Designing an antibody Fv against a Clostridium helix-turn-helix protein

The target is a helix-turn-helix conjugative transposon-like domain-containing protein from Clostridium, possibly just one domain of it: MLKSAKQELQRVVELAKKGDEKAKENIMLRFKPFVKLYVQAVSPVTRHENDLIKVGMLAVLNAIQSYDINKNNFVEYVEGLIKNSFKHAMEK

The starting antibody Fv has this sequence: VH: EVQLQQSGAELVRPGASVKLSCTASGFTIADHNMHWVKQRPEQGLEWIGRISLLLADLEYDPSFQGKATITADTSSNTAYLELSSLTSEDTAVYYCTRDITDDDEDNIYWGQGTSVTVSS VL: DIQMTQSPASLSASVGETVTITCRASGNIEHLLAWYQQKQGKSPQLLVYNARKLADGVPSRFSGSGSGTQYSLKINSLQPEDFGSYYCQHYSFRSPFTFGGGTKLEVK

Modelled complex:
């Protein structure tokens, strides 16, 4: 079960790097719950929530392009970029 | 209504293996993270591991590597915990949980727990 | 690995008192922390998530606070149903998602 899920995620990431729009959307949907949870943790006031979600989702898109397939772990890479993007956005 | 129904109590011998189940209703496990937690008698809570089918990710506390195996079956909406090479230190209540991954739900749900007793 | 140090391990208090339980993380967990209540013979129940958000149905006498590595659960005006065990847990980006050692809150 988990091995085939990992292989499928890897396949989707490879398609997304080649510009497949459905693959990009699939990856974004997989990370959206994580982005929302992190936004709620670091920004408890809802008036900025939607803007921060957009920042996090853009970080997911940027991660697809910058991810090196030969690196360790896509999920950890994306999570790091999301965290860093919020750090900059919240300095305003 | 969100529910996590765990399998019944187990009485097992040292050295054996046991496989515990956690069947979800009210949500689809493929869209959430599922965790397993151990509580020895009169002791605190210990995180065992997490399976995320959404992110294709599986993580364990290092102290449970080789002891615990977490799997899931989306067709039955069930998560599993297998414990191998049982000893008396494995005697505990084991809980499954679903974490918060959606802003429409403000809760972490716990199963009722499964008691495992390892006796000679 | 992030370790959670919870204090006190036990606490005696009377109905009507205000108590505070603390958890210290060995590294920054960025508000990704939950508090649970466990009554004898029952599963734990979520009280607070993301450090300060109350779960559905939790009375407002419970509150969570903190940031970085220091977090607290405060119970104002204790009620008889509040006695039991309390645990913190972090769920920051790095596993293991460890629990604090627990606090047993007993009636005085």
């Amino acid at each position: 079960m988990l091995k085939s899920a990992k292989q499928e995620l890897q396949r989707v990431v490879e398609l997304a790097k080649k510009g497949d729009e459905k693959a990009k959307e699939n990856i974004m949907l997989r990370f959206k719950p994580f982005v929302k949870l992190y936004v709620q943790a670091v920004s408890p006031v809802t008036r900025h929530e939607n803007d921060l979600i957009k920042v996090g989702m853009l970080a997911v898109l940027n991660a697809i392009q910058s991810y090196d397939i030969n690196k360790n772990n896509f999920v950890e890479y994306v999570e790091g970029l999301i965290k860093n993007s919020f750090k900059h956005a919240m300095e305003k | 209504e969100v529910q996590l129904q765990q399998s019944g109590a187990e009485l097992v011998r040292p050295g054996a293996s046991v496989k515990l189940s956690c069947t979800a209703s009210g949500f689809t496990i493929a869209d959430h993270n599922m965790h397993w937690v151990k509580q020895r008698p009169e002791q605190g809570l210990e995180w065992i591991g997490r399976i995320s089918l959404l992110l294709a990710d599986l993580e364990y506390d290092p102290s449970f590597q080789g002891k615990a195996t977490i799997t899931a079956d989306t067709s039955s909406n069930t998560a599993y915990l297998e414990l191998s090479s049982l000893t008396s230190e494995d005697t505990a209540v084991y809980y499954c949980t679903r974490d918060i991954t959606d802003d429409d739900e403000d809760n972490i749900y716990w199963g009722q727990g499964t008691s495992v007793t390892v006796s000679s | 690995d992030i370790q959670m140090t919870q204090s006190p391990a036990s606490l005696s208090a009377s109905v009507g008192e205000t108590v505070t339980i603390t958890c210290r993380a060995s590294g920054n967990i960025e508000h990704l922390l939950a508090w649970y209540q466990q009554k004898q013979g029952k599963s734990p129940q979520l009280l607070v998530y993301n450090a300060r958000k109350l779960a559905d149905g939790v009375p407002s006498r419970f509150s969570g606070s903190g940031s970085g590595t220091q977090y607290s659960l405060k119970i104002n005006s204790l009620q008889p149903e509040d006695f039991g065990s309390y645990y913190c847990q972090h769920y920051s980006f790095r596993s293991p998602f460890t629990f604090g050692g627990g606090t047993k809150l007993e009636v005085k």

Binder residues are labelled HC (heavy chain) or LC (light chain) and numbered sequentially along each chain; unlabelled residues belong to the target. All structures and effects on binding here come from computation, with nothing measured in the lab.

The site is mostly helical. HC CDR-H2 covers the target's N-terminal M1, L2, A5, K6 and L9 and reaches R30, F31 and V75, while HC D103 forms a salt bridge with K36. The light chain lies across F34, Y38, Q40, A41 and K83. Each round modifies the template, meaning the best design so far, and is compared with it.

Round 1. With LC L32W and LC F93H, computed binding goes down sharply. In the template, LC L32 rests on Y38 and A41, and LC F93 on F34, Y38 and K83. The variant has no reliable pose, so its contacts are unknown. Tryptophan may crowd the first spot, or the more polar histidine may suit the second poorly.

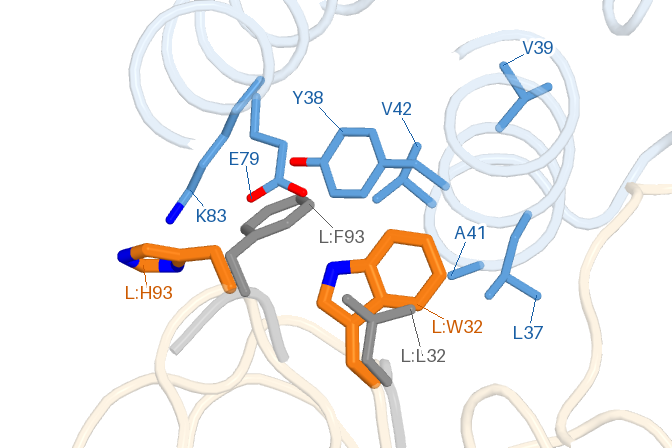
LC L32W and LC F93H overlaid on the template's pose near Y38, A41 and K83, with old side chains gray, new ones orange and target residues blue. In every panel, a dashed line is a polar contact in that particular model; the discussion ignores those that don't recur across predictions.

Round 2. LC F93N, on its own, is predicted to bind worse. The phenyl ring that lay against F34, Y38 and K83 becomes a short polar amide, and the model cannot place the binder with confidence. Asparagine probably covers these aromatic neighbours less well.

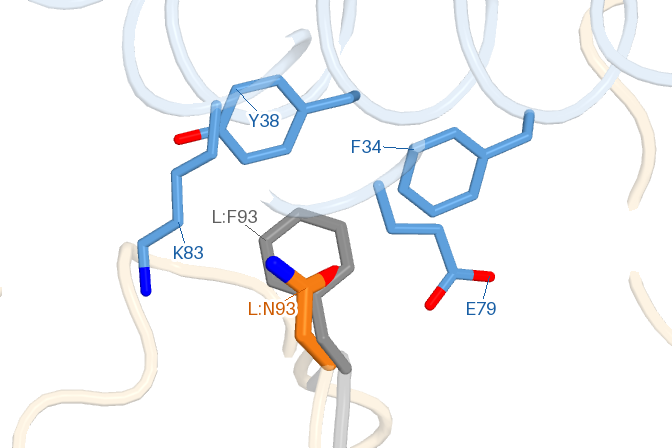
LC F93N on the template's pose, beside F34, Y38 and K83.

Round 3. The pair LC Y91S and LC F93Q makes predicted affinity fall steeply. LC Y91 only grazes L37, whereas LC F93 sits against the target's aromatics. Both rings give way to smaller polar groups, and no dependable pose remains. Lost hydrophobic surface is a plausible cause, though the replacements cannot be judged separately.

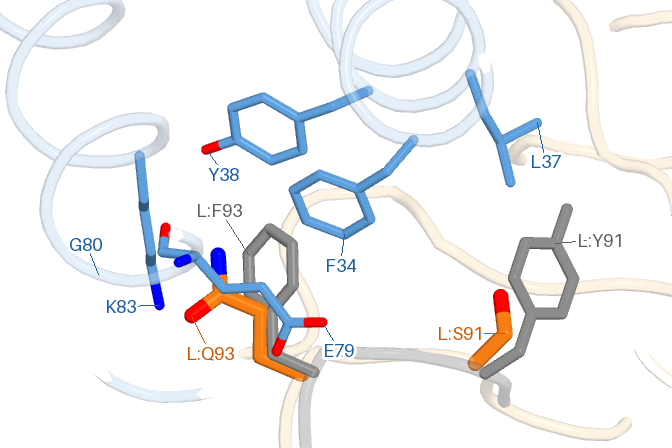
LC Y91S and LC F93Q superimposed on the template near F34, L37 and Y38.

Round 4. For LC N50F with LC F93L, the predicted effect is negative. LC N50 lies against A41, where a phenyl ring may be too bulky. Leucine keeps LC position 93 hydrophobic but lacks the flat face that met F34 and Y38. The pose is uncertain, leaving either explanation open.

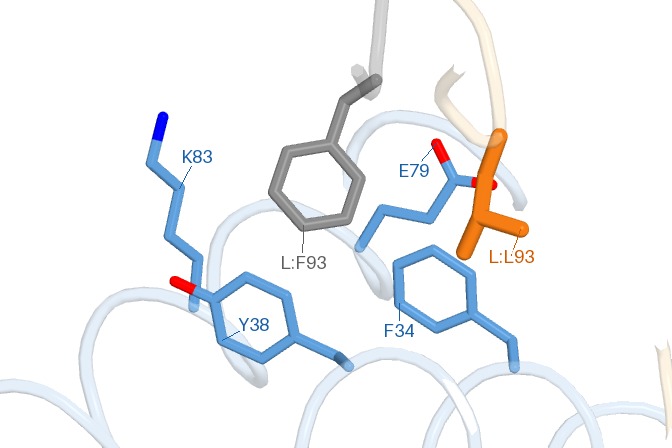
LC F93L in the template's pose, with F34, Y38 and K83.

Round 5. A variant carrying HC A56D and HC I100D is much less likely to bind, by the model. HC A56 nestles among A5, K6 and L9, and HC I100 brushes L37. No trustworthy pose emerges. Putting charges against these largely nonpolar surfaces probably costs more in lost hydration than nearby K6 could repay.

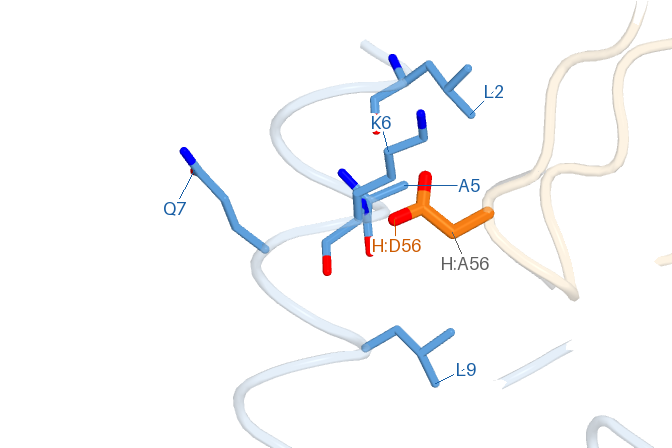
HC A56D laid onto the template beside A5, K6 and L9.

Round 6. HC A56G and HC L58F together are predicted to bind far worse. Glycine removes the methyl group that meets A5, K6 and L9, while phenylalanine enlarges the side chain resting on L2. With the binder's placement unresolved, a gap, a looser loop and crowding are all possible reasons.

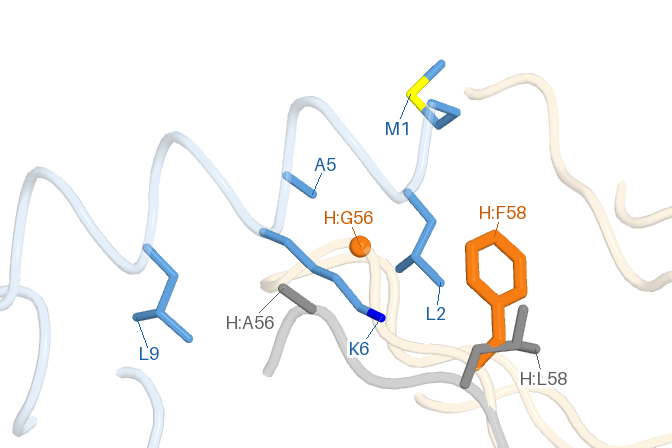
HC A56G and HC L58F overlaid on the template near L2, A5, K6 and L9.

Round 7. Predicted affinity rises with HC L54Y and HC D57E. The tyrosine keeps the leucine's backbone hydrogen bond to R30 and its packing against that residue. HC D57 only skimmed L2, but the longer glutamate lies against V75. Extra reach may help, as may an aromatic ring beside arginine, and neither is tested alone. Both replacements enter the template.

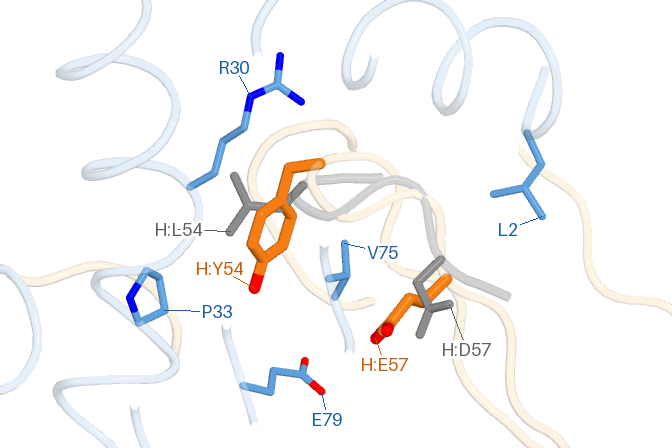
HC L54Y and HC D57E with L2, R30 and V75.

Round 8. Two prolines, HC L55P and LC Y91P, send computed binding far down. In the updated template, HC L55 contacts F31 and V75, and LC Y91 leans on L37. The variant finds no convincing pose. Proline shortens both side chains and restricts the backbone, which could distort either loop.

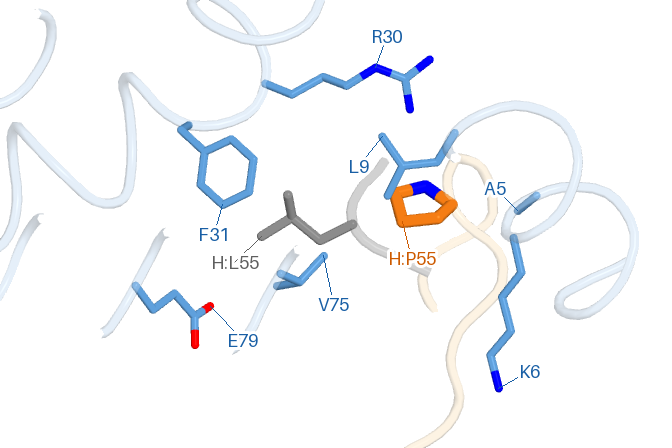
HC L55P placed on the template's pose near F31 and V75.

Round 9. The single replacement LC F93M has a strongly negative predicted effect. LC F93 has no consistent target contact in the current template, and the variant has no reliable pose, so contacts do not explain the loss. Perhaps the ring supports the shape of CDR-L3 in a way that flexible methionine cannot.

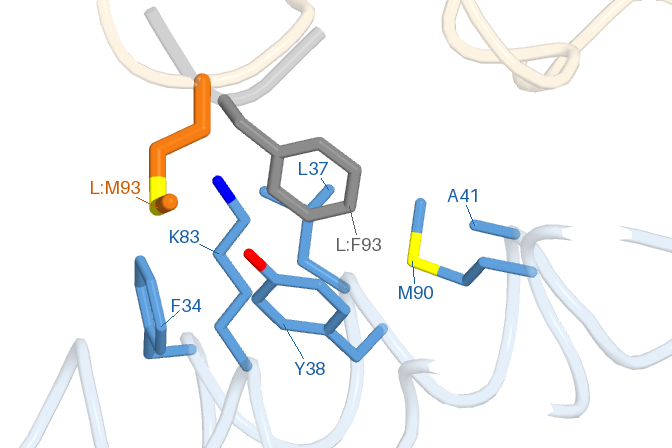
LC F93M superimposed on the template, with F34, L37 and Y38 shown.

Round 10. Combining HC Y54H with HC L55G leaves a design far less likely to bind, by the model. HC Y54 engages R30, and HC L55 covers F31 and V75; afterwards the pose is indeterminate. Histidine could still make the backbone hydrogen bond in principle, but offers a smaller ring, and glycine removes a hydrophobic side chain outright. Either could contribute.

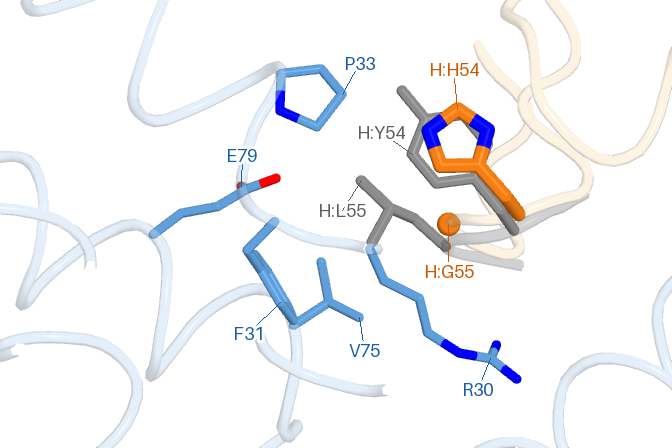
HC Y54H and HC L55G on the template's pose beside R30, F31 and V75.

Round 11. LC L32V plus LC F93I is predicted to bind much worse. LC L32 sits on A41, while LC F93 still lacks a stable partner on the target. Both new residues are hydrophobic, yet the model settles on no clear pose. Their branching close to the backbone may fit these loops poorly.

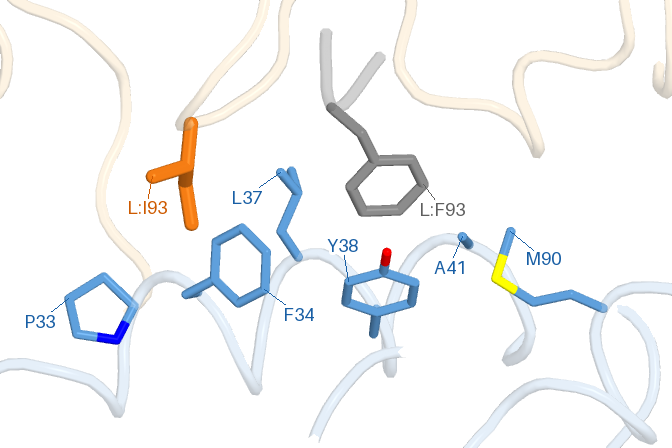
LC F93I overlaid on the template near F34, L37 and Y38.

Round 12. Computed binding goes down with HC L55F and LC L32V. The phenylalanine keeps the leucine's contacts with F31 and V75 and adds R30, whereas the shorter valine now hardly reaches A41. Weaker packing on A41 is a reasonable suspect, although the larger HC ring could also fit less comfortably.

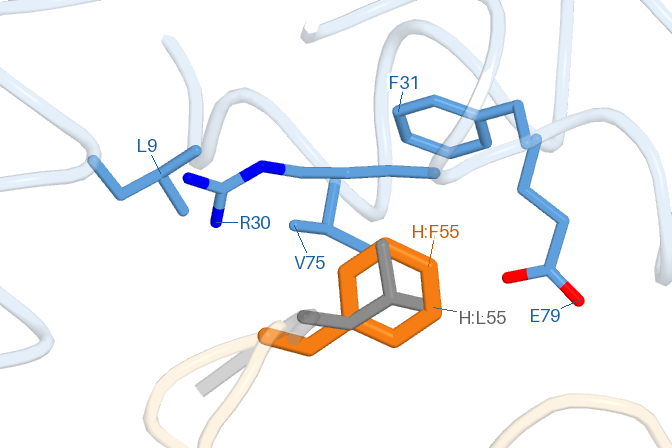
HC L55F among R30, F31 and V75.

Round 13. Pairing LC L32V with LC F93L brings a large fall in predicted affinity. The side chain on A41 is shortened again, and the ring at LC position 93, without a regular target contact, becomes aliphatic. No credible pose results. Since valine was compatible with a defined pose in round 12, suspicion falls partly on the missing ring.

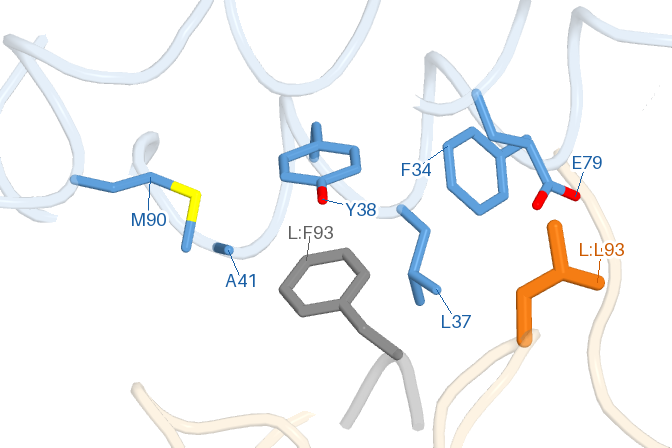
LC F93L laid onto the template with F34, L37, Y38 and A41.

Round 14. The predicted effect of LC N50D and LC F93Y is strongly negative. LC N50 now just grazes Q40, and LC F93 has no lasting contact. These modest changes add a charge and a hydroxyl, yet the pose becomes unreliable. The contacts offer no explanation, and tyrosine cannot be judged apart from the aspartate.

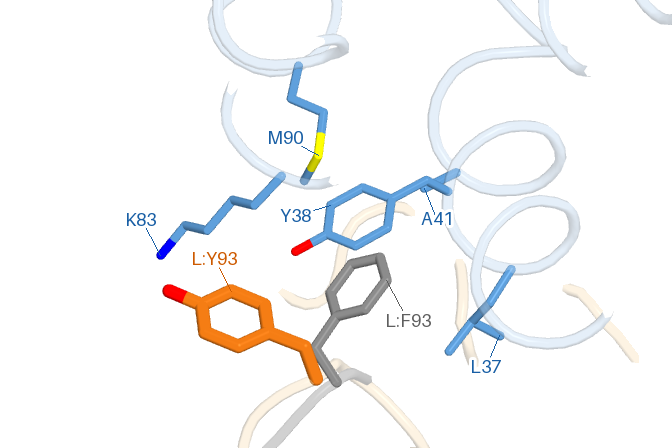
LC F93Y on the template's pose near L37, Y38 and K83.

Round 15. LC S95G is predicted to bind better. Neither serine nor glycine makes sustained contact with the target, so the gain is probably indirect. Glycine allows backbone angles that other residues disfavor and may let CDR-L3 present its neighbouring side chains more effectively. This replacement is carried forward.

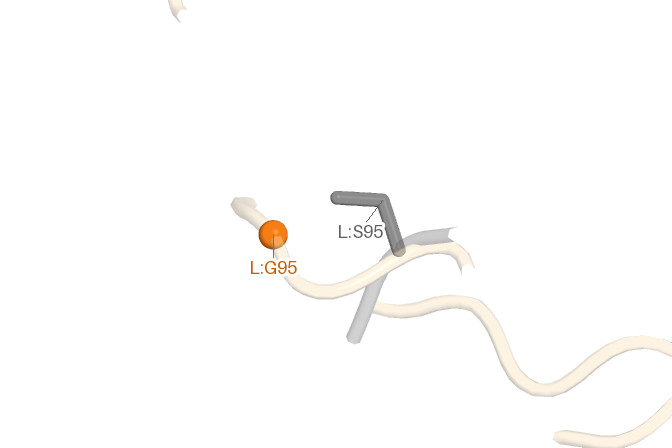
LC S95G, with no target residue near enough to be drawn.

Round 16. With LC H31S, computed binding stays about level. Histidine packs against A41 and hydrogen bonds to its backbone; serine keeps the packing but loses the bond. That bond therefore seems to add little here. The template retains histidine.

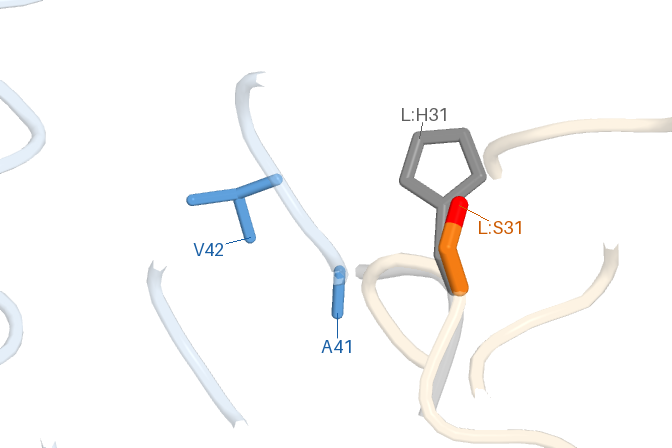
LC H31S next to A41 and V42.

Round 17. HC T101I and HC D103R make the design more likely to bind, by the model. Threonine only brushed P33, while isoleucine packs against both P33 and F34, a sensible match for two nonpolar rings. HC D103 no longer holds a steady contact in this template, and the arginine just skims P33 and K36. Elsewhere, LC R52 loses its contact with P44. The new hydrophobic packing is the more evident explanation, but the replacements come as a pair, and both join the template.

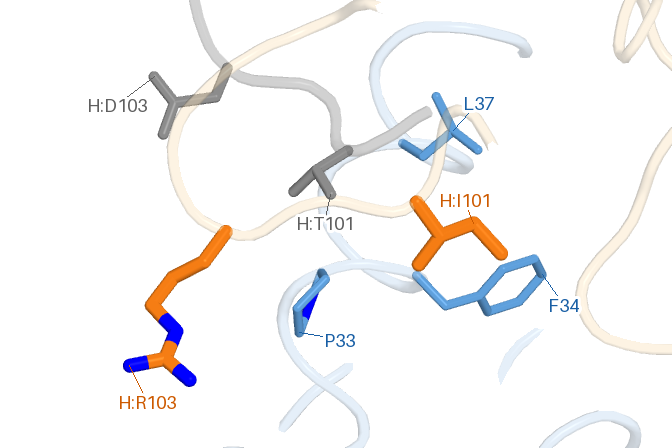
HC T101I and HC D103R near P33, F34 and L37.

Round 18. Predicted affinity is essentially unchanged by LC S92G with LC F93W. By now LC S92 hydrogen bonds to E79 and K83, and LC F93 lies against F31, F34, V75 and E79. Glycine gives up those bonds and only grazes L37, while tryptophan packs on P33, F34, L37 and E79 and hydrogen bonds to E79.

The pose shifts as well. HC I101 trades P33 for K36 and L37, HC I100 leaves L37, HC T74 leaves M1, and HC E57 approaches the like-charged E79. Gains and losses appear to cancel, and the template stays as it is.

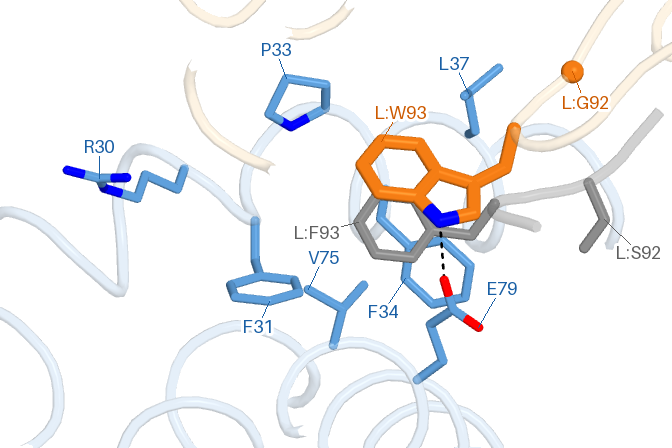
LC S92G and LC F93W with F31, P33, F34, L37, V75 and E79.

The best design overall is the one from round 17: VH: EVQLQQSGAELVRPGASVKLSCTASGFTIADHNMHWVKQRPEQGLEWIGRISLYLAELEYDPSFQGKATITADTSSNTAYLELSSLTSEDTAVYYCTRDIIDRDEDNIYWGQGTSVTVSS VL: DIQMTQSPASLSASVGETVTITCRASGNIEHLLAWYQQKQGKSPQLLVYNARKLADGVPSRFSGSGSGTQYSLKINSLQPEDFGSYYCQHYSFRGPFTFGGGTKLEVK

It carries HC L54Y, HC D57E, HC T101I, HC D103R and LC S95G. It is predicted to bind far better than the starting Fv, with a confidently modelled interface.

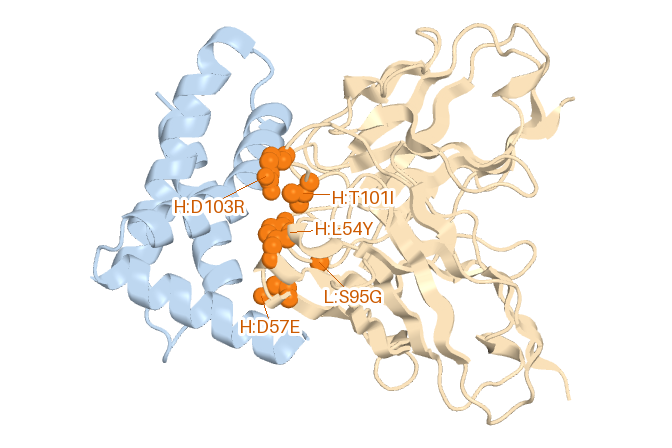
The final complex, with the target pale blue, the binder pale orange and side chains that differ from the start as orange spheres.

For this target, the predictions favor closely fitted hydrophobic side chains across the helices. In CDR-H2, that means HC L53 on M1, small HC A56 against A5 and K6, HC L58 on L2, and HC L55 over F31 and V75. Beside them, aromatic HC Y54 holds R30, and the long HC E57 reaches V75 and hydrogen bonds to N73. HC I100, HC I101 and LC Y91 cover L37, P33 and F34, while LC L32 meets Y38 and A41.

In CDR-L3, the model prefers a large aromatic at LC position 93 and glycine at LC position 95. Phenylalanine is the supported choice for the former, with tryptophan comparable only as tested, alongside LC S92G. Polar partners complete the interface: LC S92 for E79 and K83, LC R94 for a salt bridge with E76, LC E30 for Y38, and LC N50 and LC R52 for the backbone of L37 and A41. LC position 31 tolerates serine.

The predictions argue most directly against asparagine or methionine at LC position 93. With less certainty, since these changes came in pairs, they also discourage other nonaromatic residues there, resizing LC L32, replacing LC N50, and putting charge, glycine or proline where the binder's hydrophobic side chains meet the target.